# Tuning a minibinder against ribonuclease H

The target is bacterial ribonuclease H, which cuts RNA in RNA–DNA hybrids.

Target: MGDVVTVFTDGACSGNPGPGGWGWAVSPDGLPSGAGSEANTTNQRMELAAVLEALRALTPEYSAVHVVSDSTYVVNCFRDGWWKKWKRNGWKNSKREPVANVDLWEPLIELVTTNEISFEWVKGHSGNPMNDFVDELAVAAAQQVE

Starting binder, 78 residues: MKKTMREIARDLKKVAKKIKGDTEIYVRQFEEAAKNPTPSNIRFGMILVLIAIKKFGSQSKEIERELERLYKELKALL

Predicted structure:
């Protein structure tokens, strides 16, 4: 039996574009955790970065990672299989325009498809202490780059 | 007179004893980061102190000033 770790992730951005931050933390006690920032970014990009950085940190250490996110942008990609269509069509959305954030999507999809990764969506700001903590990390990280 | 990140961690723990509310996650995460005070870990520590200021600083001017001092001391390490 391999150990499954549960990680909460969140992104934040003040403006679109503007200063942004991301955070992740392993439940239930928040160890390990991480955060980072980007001066000129978007909310969706920070949501992606949170998951990507969490998986980079955790997949070397754990046999399976369960990602909990309030981002429908990230979760629905894997739930609904958007990435499979993108790989077939050369990374184009339904309007035949280039998919945004491909530079983050490609490494994220590589990690998800080569490791044991699962996703769960949660409603943001619903009083979950771990979701609140990662929101706090993301917001505080964004403040460091203002 | 720069303190080390470990010295700042000890000071944070002392301030946390004066705080009403659950500070355990912030202190524990800070202590972990202080074991290897790379610029990345110092910035993470600054994030934790900013959160503590936001959540607990309004309890008293003393707590707010102590946490703000720790933030400035961390920034000085970069």
């Amino acid at each position: 039996m391999g150990d499954v770790v549960t990680v909460f992730t969140d992104g934040a951005c003040s403006g679109n574009p503007g200063p942004g931050g991301w955070g992740w933390a392993v439940s239930p006690d928040g160890l390990p955790s991480g955060a980072g920032s980007e001066a000129n970014t978007t909310n969706q990009r920070m949501e992606l970065a949170a998951v990507l950085e969490a998986l980079r940190a955790l997949t070397p250490e754990y046999s399976a990672v369960h990602v909990v996110s309030d981002s429908t942008y990230v979760v629905n990609c894997f739930r609904d299989g958007w990435w499979k269509k993108w790989k077939r069509n050369g990374w184009k959305n339904s309007k035949r325009e280039p998919v945004a954030n491909v530079d983050l999507w490609e490494p994220l999809i590589e990690l998800v498809t080569t490791n044991e990764i699962s996703f769960e969506w949660v409603k943001g700001h619903s009083g979950n202490p771990m979701n609140d903590f990662v929101d706090e990390l993301a917001v505080a990280a964004a403040q460091q780059v203002e | 007179m720069k303190k080390t990140m470990r010295e700042i961690a000890r000071d944070l723990k002392k301030v946390a004893k004066k705080i009403k509310g659950d500070t355990e996650i912030y202190v524990r995460q800070f202590e972990e980061a202080a074991k290897n005070p790379t610029p990345s870990n110092i910035r993470f520590g600054m994030i934790l102190v900013l959160i503590a200021i936001k959540k607990f600083g309004s309890q008293s001017k003393e707590i707010e000033r102590e946490l703000e001092r720790l933030y400035k001391e961390l920034k000085a390490l970069l």

The binder's second helix (I25, Y26, R28, Q29) lies against the target's D29–L31 loop, S33, F133 and E136. Its third helix sets F44 on the target's S33–A35 strand, and I47, L48, L50, I51 and K55 along the target helix carrying F133 through Q144.

Structures and outcomes here are all computed predictions, not measurements. Each round changes the template, the best design so far. Changed residues always belong to the binder.

## Round 1

Q: Should Y26N + F44T + L50A bind worse than the template?

A: Yes, far worse, by prediction.

No reliable placement emerges. All three side chains shrink, plausibly emptying space that Y26 fills at target F133, F44 at the strand and L50 at A140.

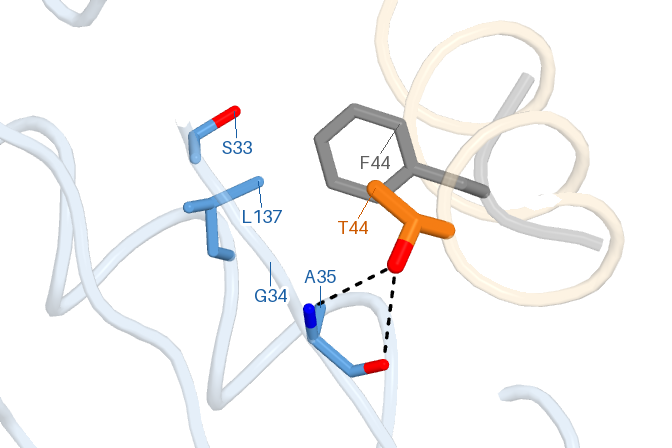
F44T beside target S33, G34, A35 and L137, with the old side chain gray, the new orange and the target blue. Throughout, dashed lines are the polar contacts of just the one model drawn; the discussion ignores those that don't recur across predictions.

## Round 2

Q: Is M1S + S40E a gain or a loss?

A: A predicted gain.

Neither position, in the opening loop or third helix, touches the target steadily before or after, so contacts don't explain it. Both changes enter the template.

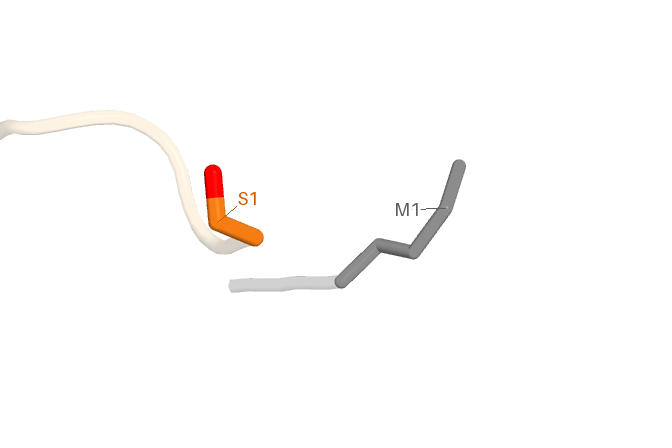
M1S, with no target residue close enough to draw.

## Round 3

Q: Would R28K + Q29H + L50F beat the template?

A: Probably not; it is predicted to fall short.

K28 trades arginine's hydrogen bond to the target's D29 backbone for a salt bridge. H29 keeps glutamine's contacts and adds target F133, while F50 keeps leucine's neighbours. The traded bond may matter.

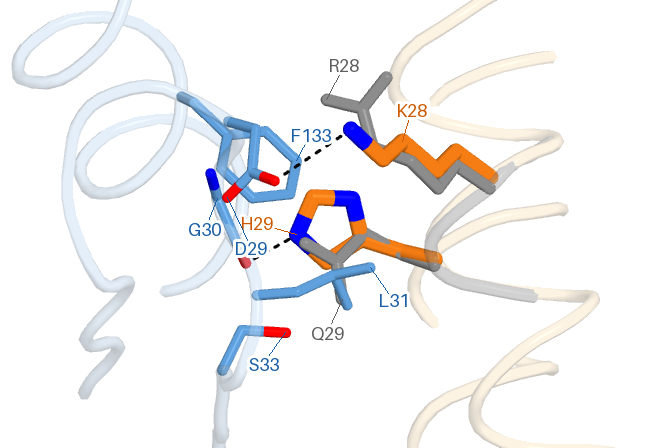
Q29H and R28K beside target D29, G30, L31, S33 and F133.

## Round 4

Q: Which way does E31Y + I51E push binding?

A: Sharply downward, in the prediction.

The binder finds no dependable position. E31 has no steady partner, but I51 rests on target E136, L137 and A140. Glutamate there would likely bury a charge beside another acid.

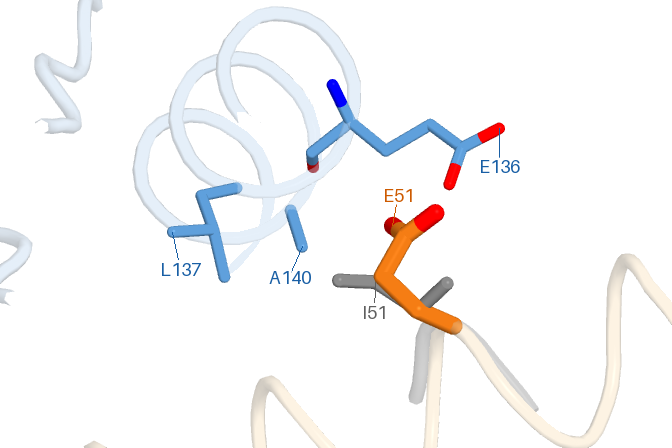
I51E beside target E136, L137 and A140.

## Round 5

Q: Does I25L + R43L + I51M compromise recognition?

A: Yes, severely, as modelled.

L25 still meets target F133, and position 43 still grazes Q144. M51 reaches F133 too, but binder R28 loses target D29 and binder I47 loses L137. The longer methionine may unsettle the fit.

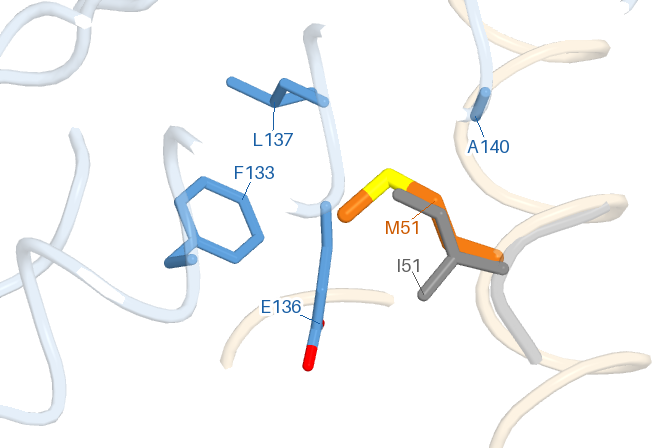
I51M beside target F133, E136, L137 and A140.

## Round 6

Q: Should we expect weaker binding from R43S + I51M?

A: Yes, much weaker.

S43's backbone hydrogen-bonds to target Q144, and M51 again reaches F133. Binder R28 loses its backbone bond to target D29, and binder K55 its salt bridge to E136. Suspicion falls on the recurring methionine, though it is never tested alone.

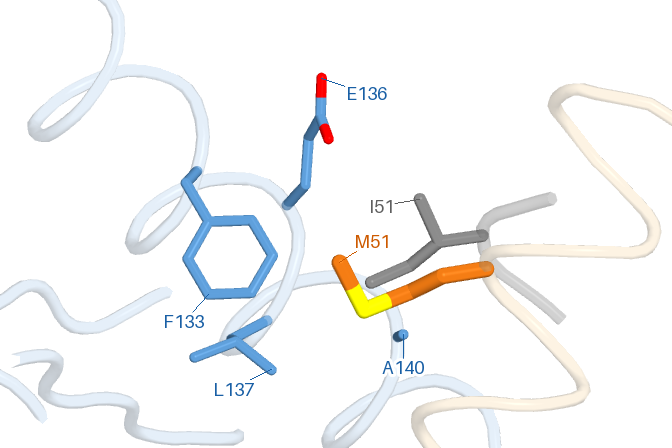
I51M among target F133, E136, L137 and A140.

## Round 7

Q: Is Q29Y + M46N a gain or a loss?

A: A large predicted loss.

The modelled complex becomes uncertain. M46 only brushes target Q144, whereas Q29 hydrogen-bonds to S33 and the G30 backbone, where tyrosine may not fit.

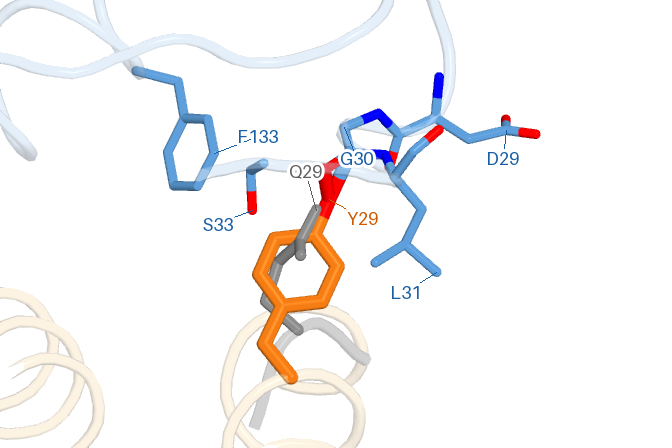
Q29Y beside target D29, G30, L31, S33 and F133.

## Round 8

Q: If built, would Q29M + L48Y outdo the template?

A: Probably not; it is expected to fall far short.

No clear docking remains. Methionine cannot replace Q29's hydrogen bonds, and tyrosine may crowd target F133, where L48 sits.

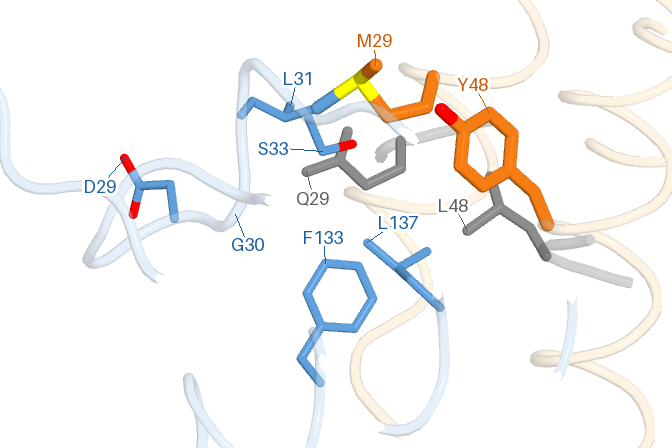
Q29M and L48Y beside target D29, G30, L31, S33, F133 and L137.

## Round 9

Q: Where does R28K + I47V move binding?

A: Downward, by prediction.

K28 loses target D29 and only skims L31. The shorter V47 keeps L137, A140 and A141 but lets go of Q144. Lysine's lack of arginine's broad hydrogen-bonding tip may be the cost.

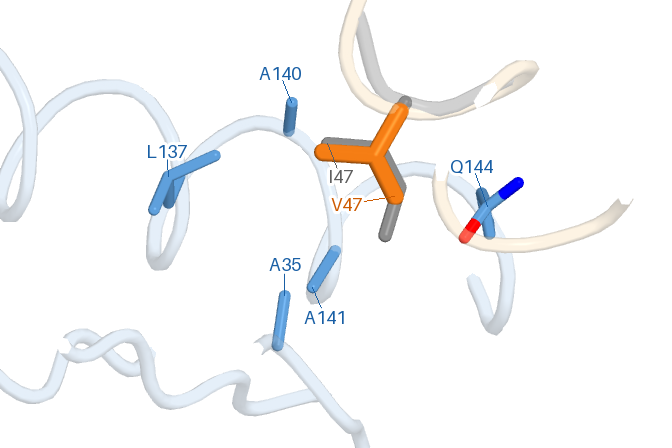
I47V beside target A35, L137, A140, A141 and Q144.

## Round 10

Q: Does I25R + Q29R + R43M hurt recognition?

A: Yes, the predicted damage is large.

The binder has no settled placement. Long, charged arginines probably suit neither I25's greasy contact with target F133 nor Q29's spot against the loop. R43 contributes little contact to lose.

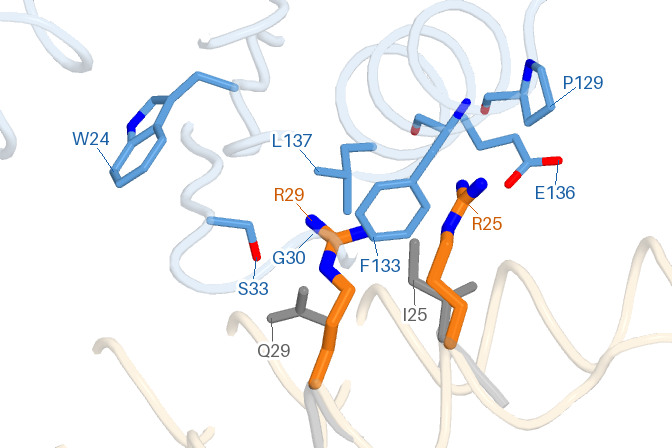
Q29R and I25R, laid onto the earlier design's pose, with target W24, G30, S33, P129, F133, E136 and L137.

## Round 11

Q: Should Q29W + E32M bind worse than the template?

A: Yes, far worse, as computed.

No trustworthy arrangement appears. Tryptophan may be too bulky against target G30, though replacing E32, which leans on target L31, could contribute.

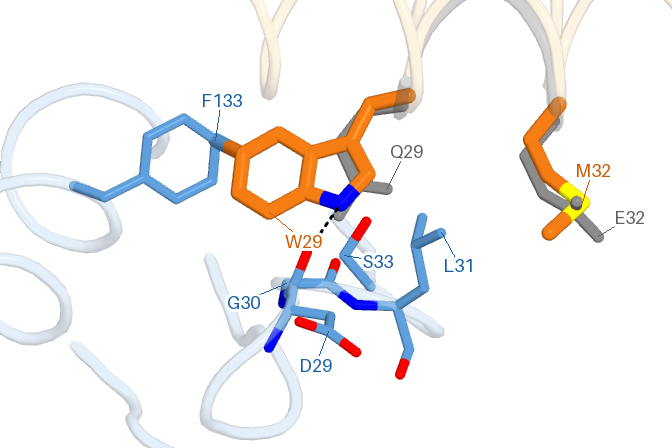
Q29W and E32M beside target D29, G30, L31, S33 and F133.

## Round 12

Q: Is R28Y + E32R + L50W a gain or a loss?

A: A heavy predicted loss.

The docking is again unresolved. Both binder residues against target L31 change, and a large ring replaces leucine at A140 and Q143. Blame can't be assigned.

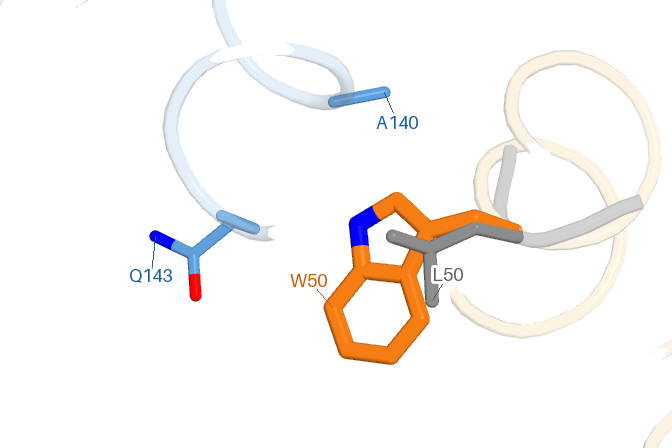
L50W beside target A140 and Q143.

## Round 13

Q: Would R28M + L50F beat the template?

A: Probably not; it is predicted to trail.

M28 loses target D29 and scarcely reaches L31. F50 keeps A140 and Q143, and binder Y71 gains a hydrogen bond to Q144. That apparently cannot offset losing arginine's hold on the loop.

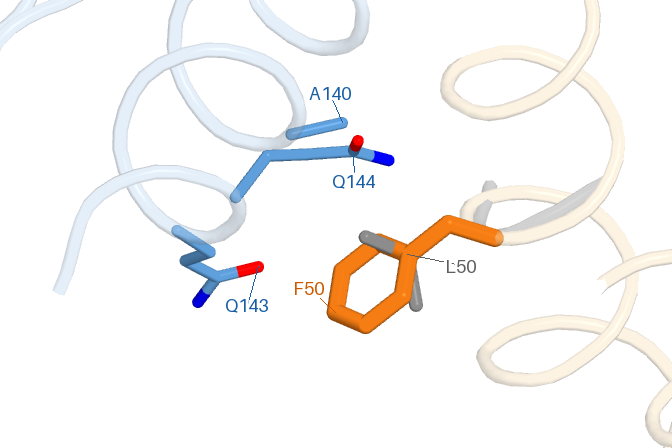
L50F beside target A140, Q143 and Q144.

## Round 14

Q: Which way does Y26F + L50D push binding?

A: Downward, as modelled.

F26 keeps target F133 but lacks the hydroxyl that bonds to E136. The short, charged D50 only grazes A140 and Q143. Binder K54 gains a bond to Q143, but binder R28 and E32 lose contacts with the target loop.

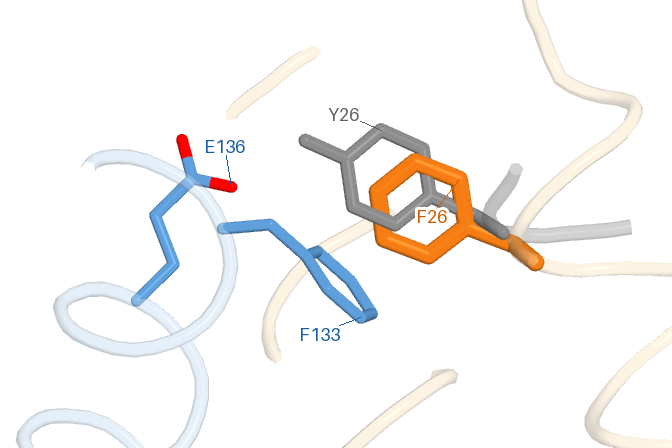
Y26F beside target F133 and E136.

## Round 15

Q: Does I25K + R28L compromise recognition?

A: Yes, badly, by prediction.

No convincing complex forms. The chemistry looks reversed: a charge where isoleucine covers target F133, and a hydrocarbon where arginine bonds to D29.

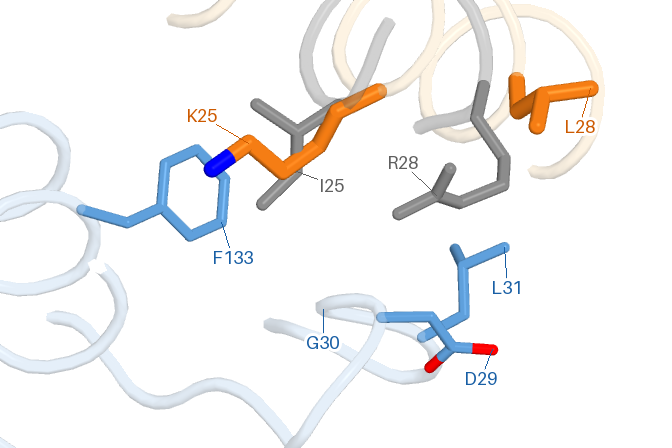
R28L and I25K beside target D29, G30, L31 and F133.

## Round 16

Q: Should we expect weaker binding from Y26T + L50F?

A: Yes, much weaker.

T26 loses both target F133 and E136, while F50 keeps its neighbours. Binder R28 swaps its backbone bond to target D29 for a salt bridge. Other L50F variants fare less badly, hinting that the missing ring matters.

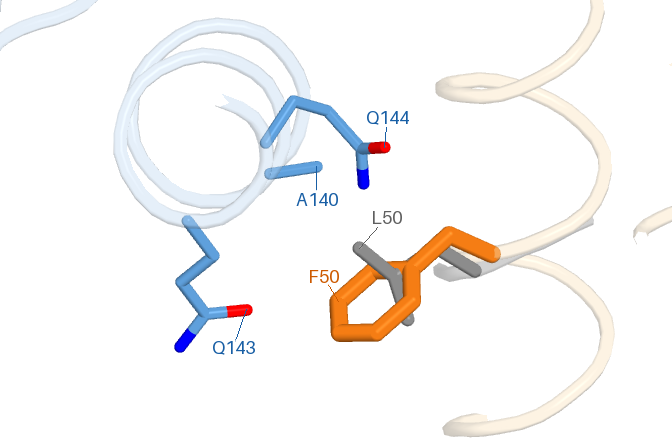
L50F with target A140, Q143 and Q144.

## Round 17

Q: Is F44Y + Y71S a gain or a loss?

A: A large predicted loss.

Y44 gains a hydrogen bond to target S33 but loses G34, so its hydroxyl may lift the ring off the strand. S71, in the fourth helix, gives up a faint touch on Q144.

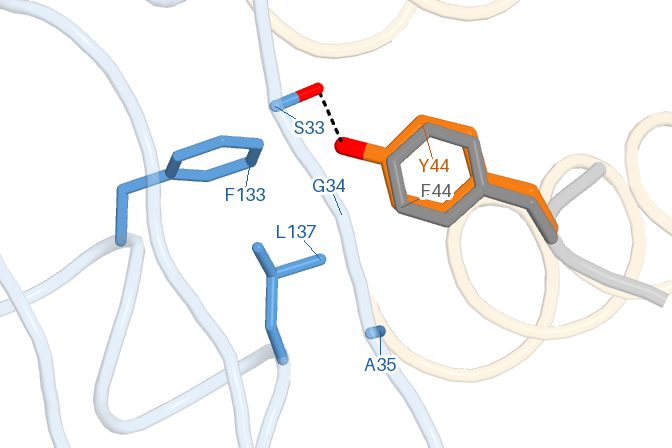
F44Y beside target S33, G34, A35, F133 and L137.

## Round 18

Q: Would Q29V + I47V + K54M beat the template?

A: Most likely yes, by a wide predicted margin.

V29 gives up glutamine's hydrogen bonds and nestles against target G30 and F133. V47 keeps L137 and A141, M54 turns lysine's light touch on Q143 into firmer contact, and binder Y71 bonds to Q144.

Compact, nonpolar valine may suit position 29 where longer or bulkier replacements don't, but no change is isolated. All three enter the template.

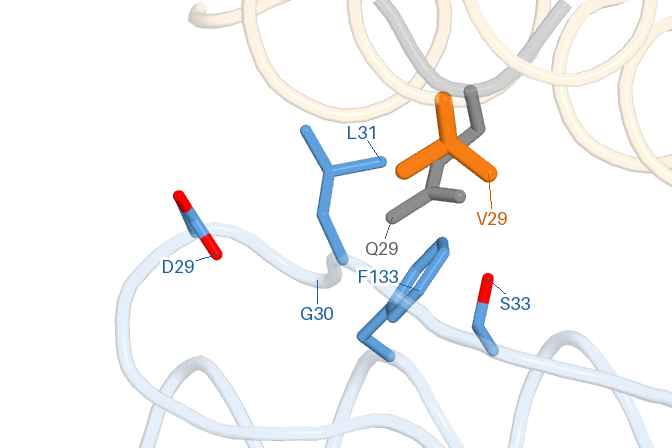
Q29V beside target D29, G30, L31, S33 and F133.

## Round 19

Q: Where does R28K + V47H move binding?

A: Steeply downward, by prediction.

K28 loses the backbone bond and merely brushes target D29 and L31. H47 bonds to Q144 but leaves L137, probably a poor trade in a greasy spot.

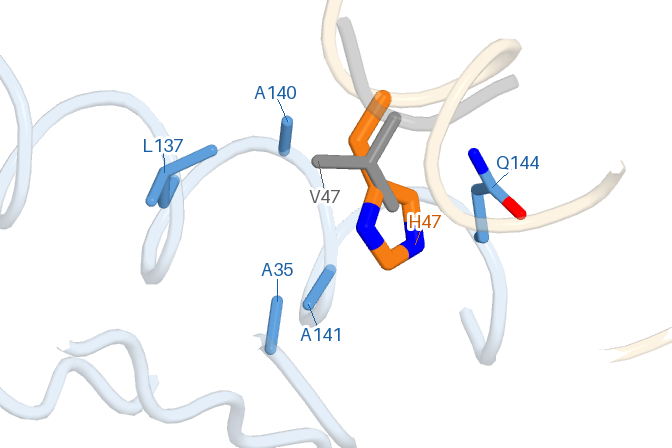
V47H beside target A35, L137, A140, A141 and Q144.

## What this target wants

The best design comes from round 18 and carries M1S + Q29V + S40E + I47V + K54M. It is predicted to bind far better than the start, with a confidently modelled interface.

Final binder: SKKTMREIARDLKKVAKKIKGDTEIYVRVFEEAAKNPTPENIRFGMVLVLIAIMKFGSQSKEIERELERLYKELKALL

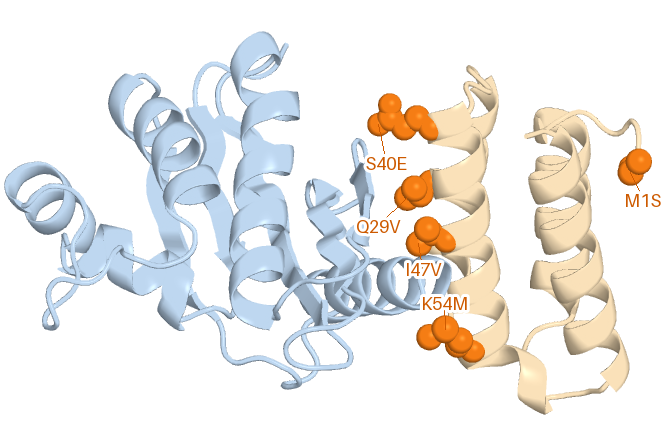
The final complex, target pale blue and binder pale orange, with side chains that differ from the start as orange spheres.

The predictions favor a nonpolar core: binder I25, V29 and L48 around target F133, F44 on the strand, V47 and I51 against L137, and L50 on A140. At the edge, M54 meets target Q143 and Y71 bonds to Q144.

They also favor polar anchors around that core: binder R28 on the target's D29 backbone, and Y26 and K55 on target E136.

Changes come in groups, so individual blame is inferred. Still, the predictions argue against charges at binder positions 25 and 51, methionine at 51, long or bulky replacements at 29, and giving up Y26, R28 or F44. A new hydrogen bond does not guarantee a better design.